Researcher: The target is bacterial small ribosomal subunit protein uS9. Its site is a patch of helices and loops, and the binder is a nanobody, with each chain numbered sequentially.

Target: MADNQYYGTGRRKNSTARVFLRPGSGNIKINNRELNEYFGRETAQMVVRQPLELVEMTEKFDMYITVSGGGTTGQAGAIRHGITRALMQYDEALRGPLRKEGYVTRDARQVERKKIGLHKARKRPQFSKR

Starting nanobody: QVQLVESGGGSAQPGGSLRLSCAVSGSTDSILSAGWFRQAPGKQRELVARIKRYSGTINYADSVKGRFTISRDNGWNTVYLQSNSLKPEDSAVYYCNVRLFDSSIGGRADYWGQGTQVTVSS

Predicted starting complex, target first:
Amino acid sequence: MADNQYYGTGRRKNSTARVFLRPGSGNIKINNRELNEYFGRETAQMVVRQPLELVEMTEKFDMYITVSGGGTTGQAGAIRHGITRALMQYDEALRGPLRKEGYVTRDARQVERKKIGLHKARKRPQFSKR
Amino acid sequence: QVQLVESGGGSAQPGGSLRLSCAVSGSTDSILSAGWFRQAPGKQRELVARIKRYSGTINYADSVKGRFTISRDNGWNTVYLQSNSLKPEDSAVYYCNVRLFDSSIGGRADYWGQGTQVTVSS
Repeated sequence: MADNQYYGTGRRKNSTARVFLRPGSGNIKINNRELNEYFGRETAQMVVRQPLELVEMTEKFDMYITVSGGGTTGQAGAIRHGITRALMQYDEALRGPLRKEGYVTRDARQVERKKIGLHKARKRPQFSKR
Repeated sequence: QVQLVESGGGSAQPGGSLRLSCAVSGSTDSILSAGWFRQAPGKQRELVARIKRYSGTINYADSVKGRFTISRDNGWNTVYLQSNSLKPEDSAVYYCNVRLFDSSIGGRADYWGQGTQVTVSS
């Protein structure tokens, strides 16, 4: 029996978010607080709304979110990443537009892996594998 | 940024049909949904039909259900409204609407055509 819930985790810097999407009317709860109560900055609130606005599903789901670690910018990014993954669990066809806007990857630094000298000295890496 | 040009309007007899077209020029990759609205003299603009790109959801006004069909080509370069079993009450200016996602503001923007007249004889 389907439980009508979709789940995604997100990470950005030192922040981690767990996102639960349930059928609903657009309510957003973060750590048991309203979106505008949890994030005072409008830019952070916008970041949280972006994935659902992109796909025009803002009133299809209620979102229940827990987030920890990091600061405001990291937490908003982690939440957006988690929402994006939950949406792709809901409908994989959403991956394309979400990827185009950069919401799918937790690290938006660059597409190709950064090489620090071919076989030169090892450095503290800021690169990811495919 | 897109530009919208409606066509296919005109006169019809009751029970007749018209096919409205909306040509969308510019970048269509950011289109989220497209639709048709109409406005009769002295009335407010009302939704007729809307099709959403990603969910596939189609919404019709109750007054046109079963008579009108919205569609679009794969590239969203043209949006259509097939209007069958026309009634005098369907007489109005019909407007194409396209909703885009604007990455620079992280939000949605609506674009409108100039409208095409549909007149159904009584």

Modeller: Every structure and binding effect here is computed rather than measured. Each candidate makes replacements in the working design, the best nanobody so far, and is compared with it. Only improvements carry forward.

Researcher: Binder S30 grazes target K100, and binder R99 forms a salt bridge with target E56. Summarise the consequence of S30E+R99I.

Modeller: Reduced binding is predicted, with no reliable pose. Losing the salt bridge may contribute, but neither replacement is isolated.

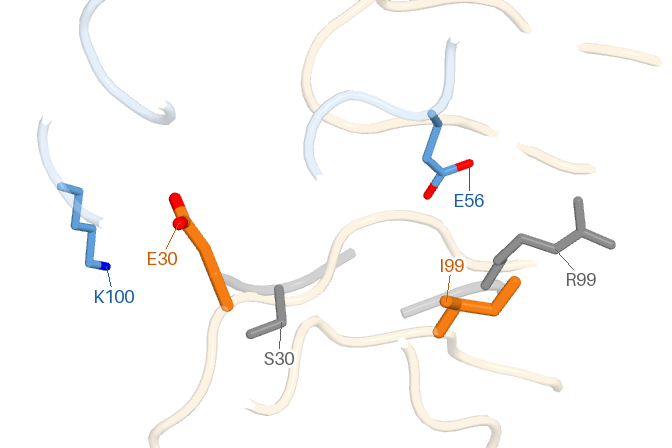
S30E+R99I near target E56 and K100, with old side chains gray, new ones orange and target residues blue. The close-ups each come from a single predicted structure, whose polar contacts are dashed; the text counts only contacts that most of the models share.

Researcher: L32 rests against target L54 and E56, and binder R108 pairs with that glutamate. Is L32F+R108K deleterious?

Modeller: Yes, it is predicted to be. The pose is uncertain, so contacts cannot show which replacement is responsible.

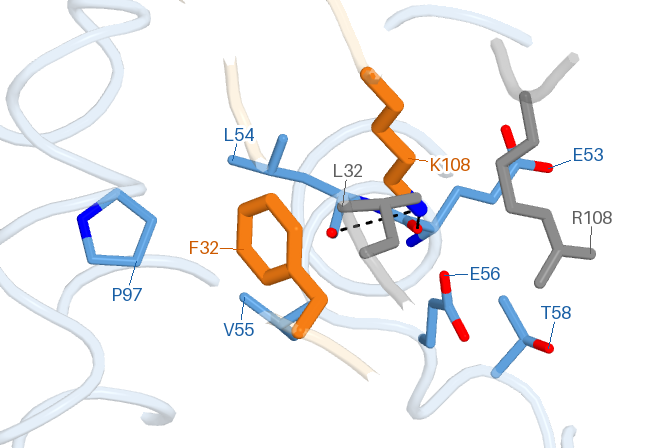
L32F+R108K near target E53, L54 and E56.

Researcher: Y54, in CDR2, lies against target V55, L94 and P97. Tell me whether Y54M affects binding.

Modeller: It seems to: modelled binding weakens, without a clear pose. Flexible methionine may cover this nonpolar patch less well than a ring.

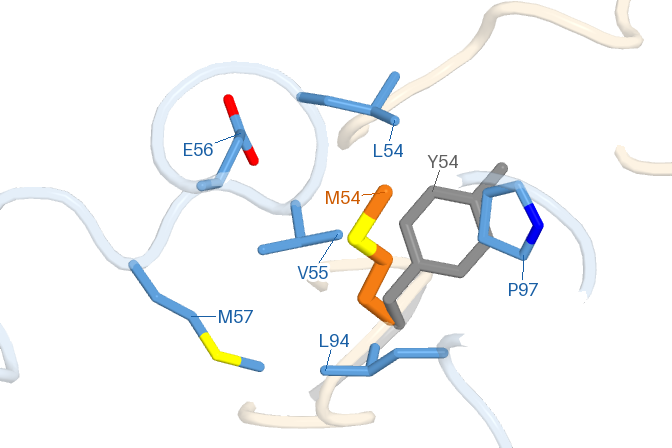
Y54M laid onto the earlier pose, near target V55, L94 and P97.

Researcher: S30, S55 and I105 only brush target K100, M57 and M46, respectively. Is S30R+S55Q+I105V harmful or helpful?

Modeller: Harmful, by prediction. No dependable pose emerges, and such faint contacts don't explain the loss.

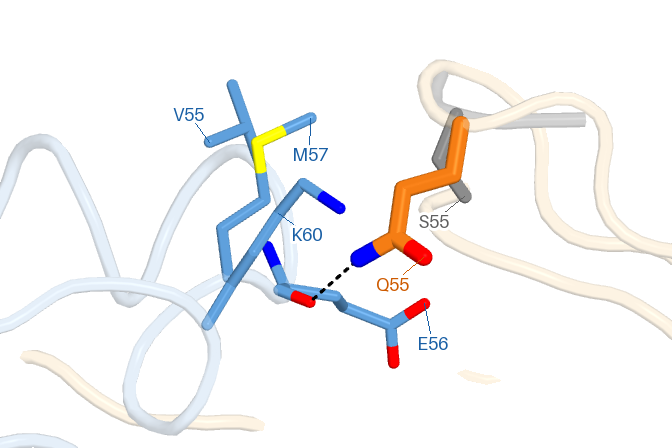
S55Q near target M57 and K60.

Researcher: L100 has no steady contact, F101 touches target L54 and E101, and R108 bridges to target E56. What's the verdict on L100I+F101Y+R108N?

Modeller: Unfavourable, with weaker predicted binding and an unsettled pose. Neutral asparagine cannot keep the salt bridge, which is one possible cause.

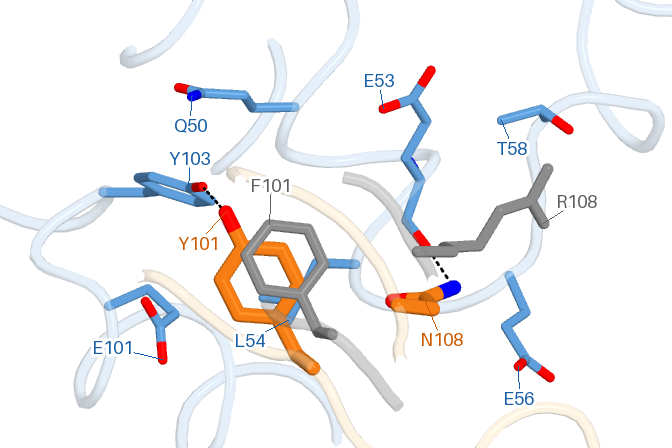
F101Y+R108N near target L54, E56 and E101.

Researcher: L32 meets target L54 and E56, Y54 covers target V55, L94 and P97, and S55 skims target M57. What follows from L32I+Y54K+S55Y?

Modeller: Greatly reduced binding is expected, with no trustworthy pose. Putting a charge where the ring covered nonpolar residues may be part of it.

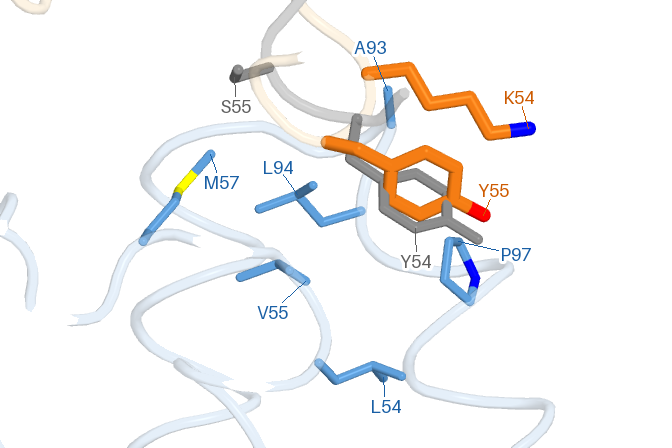
Y54K+S55Y near target V55, M57, L94 and P97.

Researcher: Is L32W alone deleterious, at that CDR1 contact with target L54 and E56?

Modeller: Yes, in the prediction, and the placement is uncertain. Tryptophan may be too bulky here, as phenylalanine may have been.

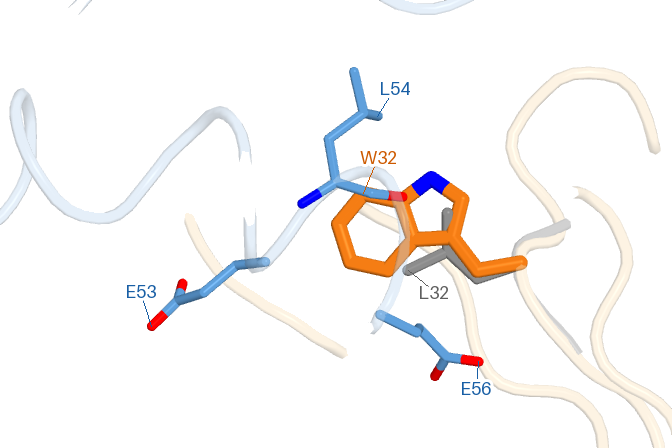
L32W laid onto the earlier pose, near target L54 and E56.

Researcher: With S55 grazing target M57 and R108 bridging to target E56, does S55A+R108K affect binding?

Modeller: It seems to: predicted binding improves, and this becomes the working design. A55 sits against target M57. K108 keeps the salt bridge, touches target L54 and hydrogen-bonds to the backbone of target E53. The pose shifts: Y54 trades target V55 for A93, F101 gains target K100, and L32 leaves target E56. Alanine plausibly suits the nonpolar methionine, but either replacement could drive the gain. The earlier loss with L32F+R108K now points more towards L32F.

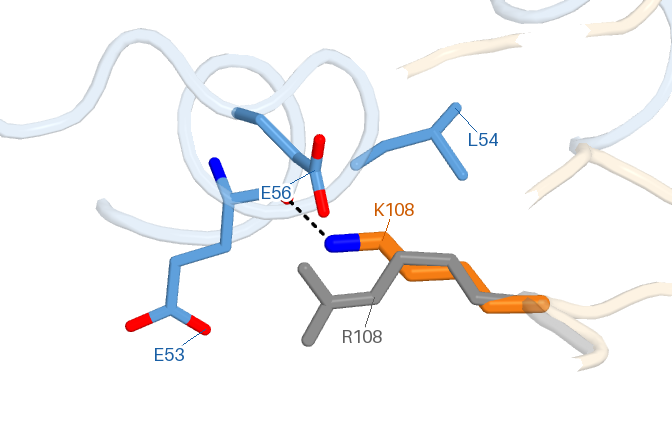
R108K near target E53, L54 and E56, with the old binder laid onto the new pose.

Researcher: Y54 now contacts target A93 and L94, and A55 contacts target M57. Is Y54V+A55K harmful or helpful?

Modeller: Very harmful, as modelled, leaving no credible pose. Valine may not reach far enough, and lysine may crowd alanine's place.

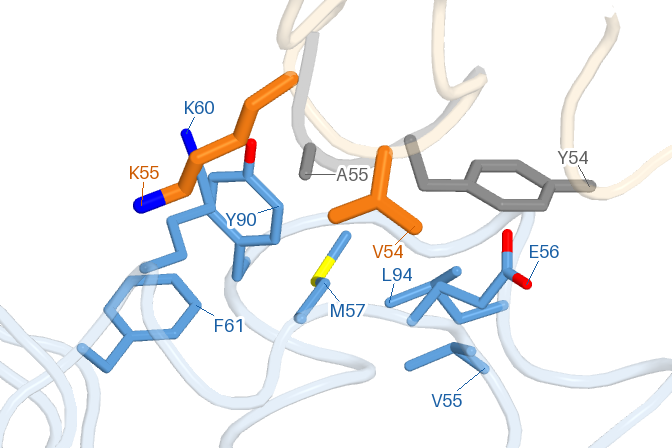
Y54V+A55K laid onto the earlier pose, near target M57, K60 and L94.

Researcher: S33 hydrogen-bonds to target E56, Y54 meets target A93 and L94, and F101 lies against target L54, K100 and E101. What's the verdict on S33N+Y54V+F101T?

Modeller: Unfavourable, with much weaker predicted binding and an unresolved pose. Removing both rings probably sacrifices contact surface, though the replacements' effects can't be separated.

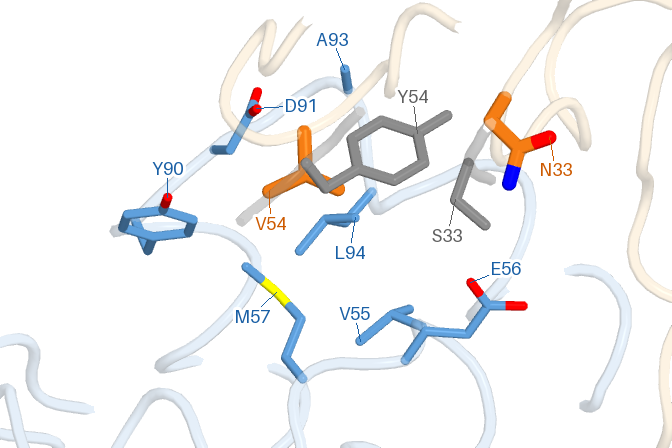
S33N+Y54V near target E56, A93 and L94.

Researcher: S103, in CDR3, now scarcely reaches target K100. Summarise the consequence of S103Y.

Modeller: Greatly enhanced binding is predicted, so it joins the working design. Y103 lies across target G96, P97 and K100. The pose shifts, with Y54 gaining target D91 and binder K52 losing its contact with target E56. The broad ring probably covers helix surface that serine cannot, helped by glycine's lack of a side chain.

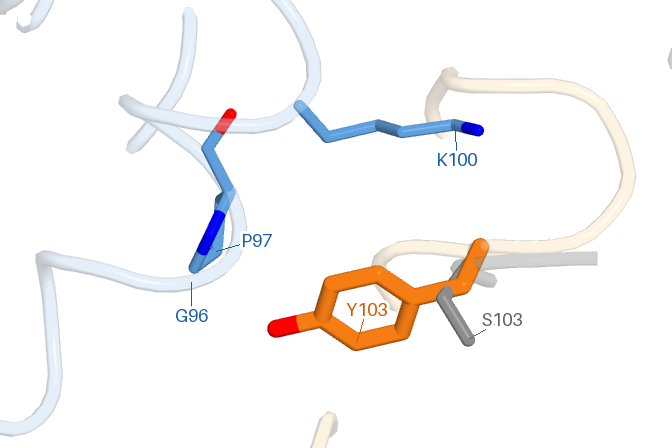
S103Y near target G96, P97 and K100, with the old binder laid onto the new pose.

Researcher: I105 has no lasting contact, and G107 brushes target E101. Is I105L+G107P deleterious?

Modeller: Yes, severely so in the prediction, with no firm pose. Proline might restrict the CDR3 backbone, but the contacts don't establish a cause.

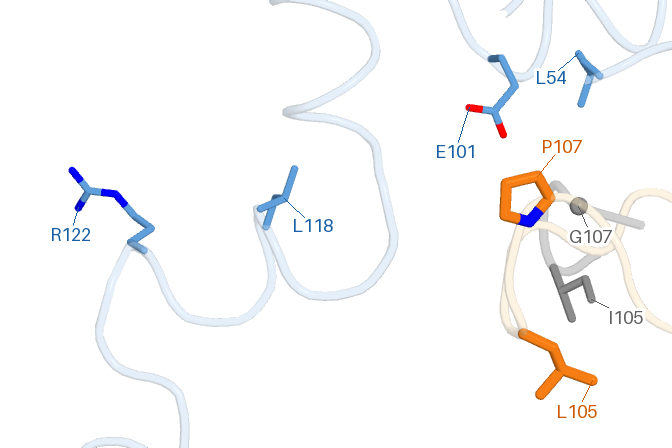
I105L+G107P near target L54, E101, L118 and R122.

Researcher: Y54 now nestles against target M57, D91, A93 and L94, with a backbone hydrogen bond to target Y90. Tell me whether Y54I affects binding.

Modeller: It seems to: computed binding weakens sharply, and the pose is in doubt. Being hydrophobic is apparently not enough; a branched chain may fit poorly where a flat ring sits.

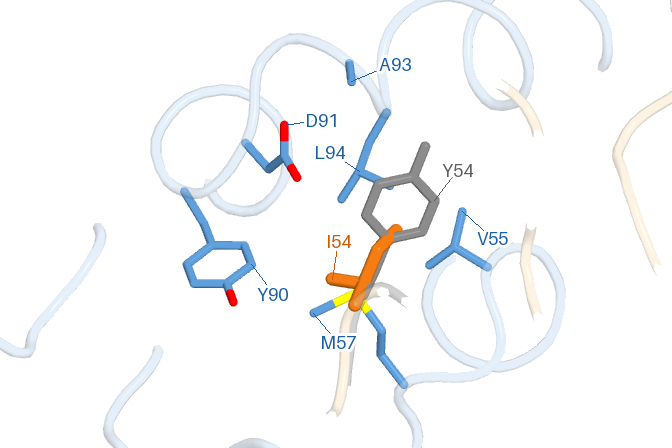
Y54I near target M57, Y90, D91, A93 and L94.

Researcher: Is Y54Q, replacing the same tyrosine in the same patch, harmful or helpful?

Modeller: Very harmful, by prediction, again without a reliable pose. Glutamine's polar amide seems no substitute for the ring either.

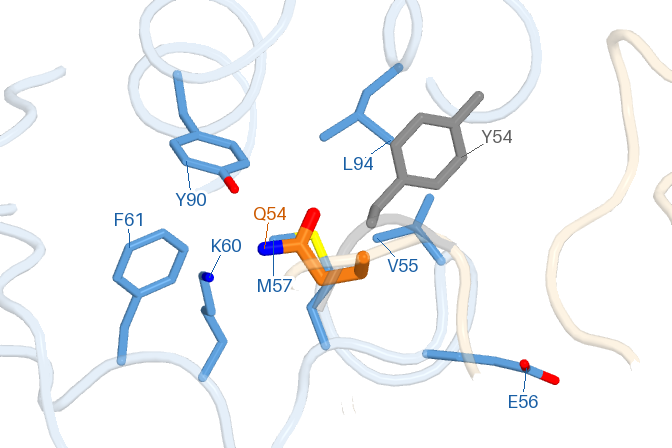
Y54Q laid onto the earlier pose, near target M57, Y90 and L94.

Researcher: S33 hydrogen-bonds to target E56, T57 touches and hydrogen-bonds to target E59, and F101 contacts target L54, P97, K100 and E101. What's the verdict on S33K+T57I+F101Y?

Modeller: Favourable: predicted binding improves, and this candidate becomes the working design. K33 lies against target E56 and forms a salt bridge with it. I57 still touches target E59, without the hydrogen bond. Y101 keeps the ring's contacts and adds a hydrogen bond to target E101, while L32 gains target V55. The new charge pair and hydroxyl are plausible contributors, though no replacement can take the credit alone.

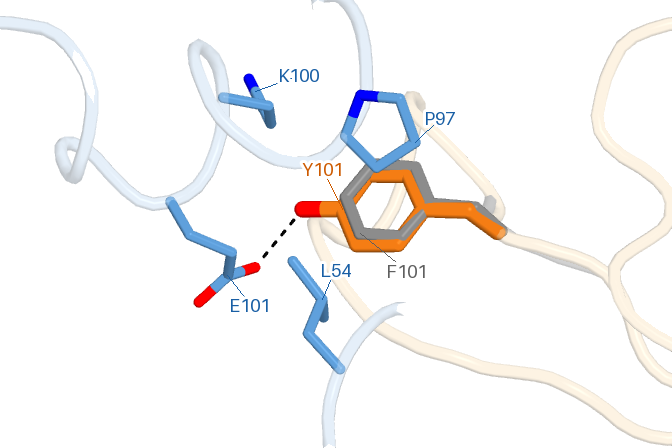
F101Y near target L54, P97, K100 and E101.

Researcher: Y54 still contacts target M57, Y90, D91, A93 and L94. Summarise the consequence of Y54F.

Modeller: Predicted binding is essentially unaltered, so the working design keeps tyrosine. Phenylalanine makes the same contacts, including the backbone hydrogen bond. That suggests the ring matters here and the hydroxyl is dispensable.

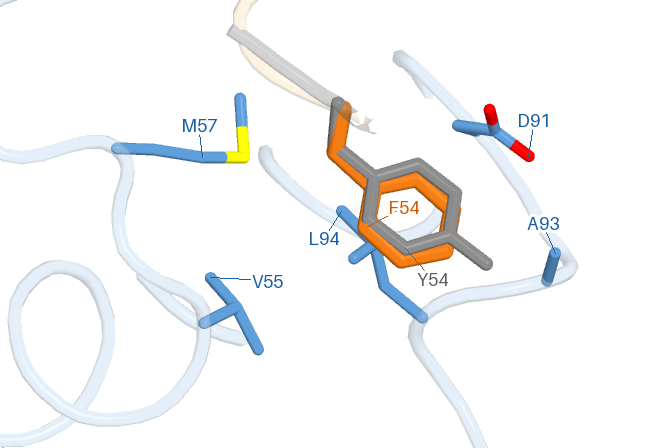
Y54F near target M57, D91, A93 and L94.

Researcher: Y54 holds that patch, I57 touches target E59, and Y103 covers target G96, P97 and K100. Is Y54F+I57T+Y103S deleterious?

Modeller: Yes, a large loss is predicted. F54 loses target D91, T57 has no steady contact, and S103 retains only target K100. Binder L32 and A55 no longer rest on target E56 and K60, respectively, and binder K52 loses a salt bridge to target E59. Given the earlier single replacements, Y103S is the likeliest main cause.

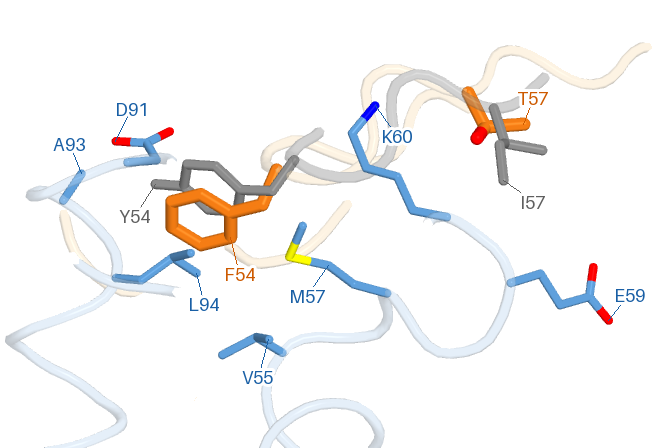
Y54F+I57T near target M57, E59, D91 and L94.

Researcher: Which design is best overall?

Modeller: The one carrying S33K+S55A+T57I+F101Y+S103Y+R108K. It is predicted to bind far better than the start, with a confidently modelled interface.

Its sequence: QVQLVESGGGSAQPGGSLRLSCAVSGSTDSILKAGWFRQAPGKQRELVARIKRYAGIINYADSVKGRFTISRDNGWNTVYLQSNSLKPEDSAVYYCNVRLYDYSIGGKADYWGQGTQVTVSS

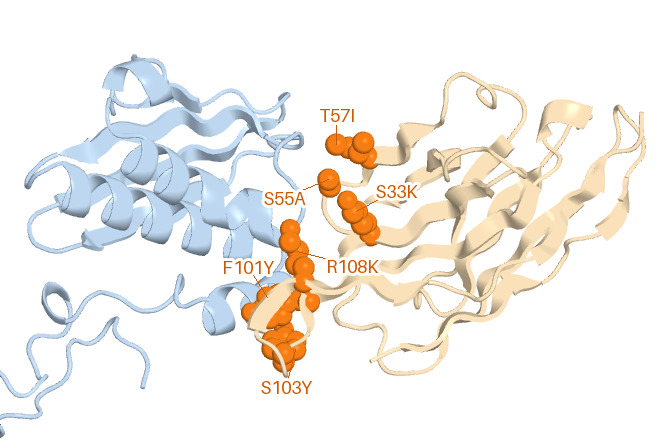
The whole final complex, with the target pale blue, the binder pale orange and side chains that differ from the start as orange spheres.

Researcher: What does this target want from a binder?

Modeller: The predictions favour aromatic rings at binder positions 54, 101 and 103. Tyrosine or phenylalanine at 54 covers target M57, D91, A93 and L94. Tyrosine at 101 spans target L54, P97 and K100 and hydrogen-bonds to target E101. Tyrosine at 103, the clearest single gain, covers target G96, P97 and K100.

They also favour positive charges facing the target's acidic loop: binder K33, R99 and K108 around target E56, and binder K52 at target E59. Nonpolar binder L32, A55 and I57 complete the interface, though support for these and the charges comes mostly from contacts and combined replacements.

Avoid a non-aromatic residue at binder position 54, serine at 103 and tryptophan at 32. Less certainly, avoid removing the charges at 99 and 108, large side chains at 55 and proline at 107.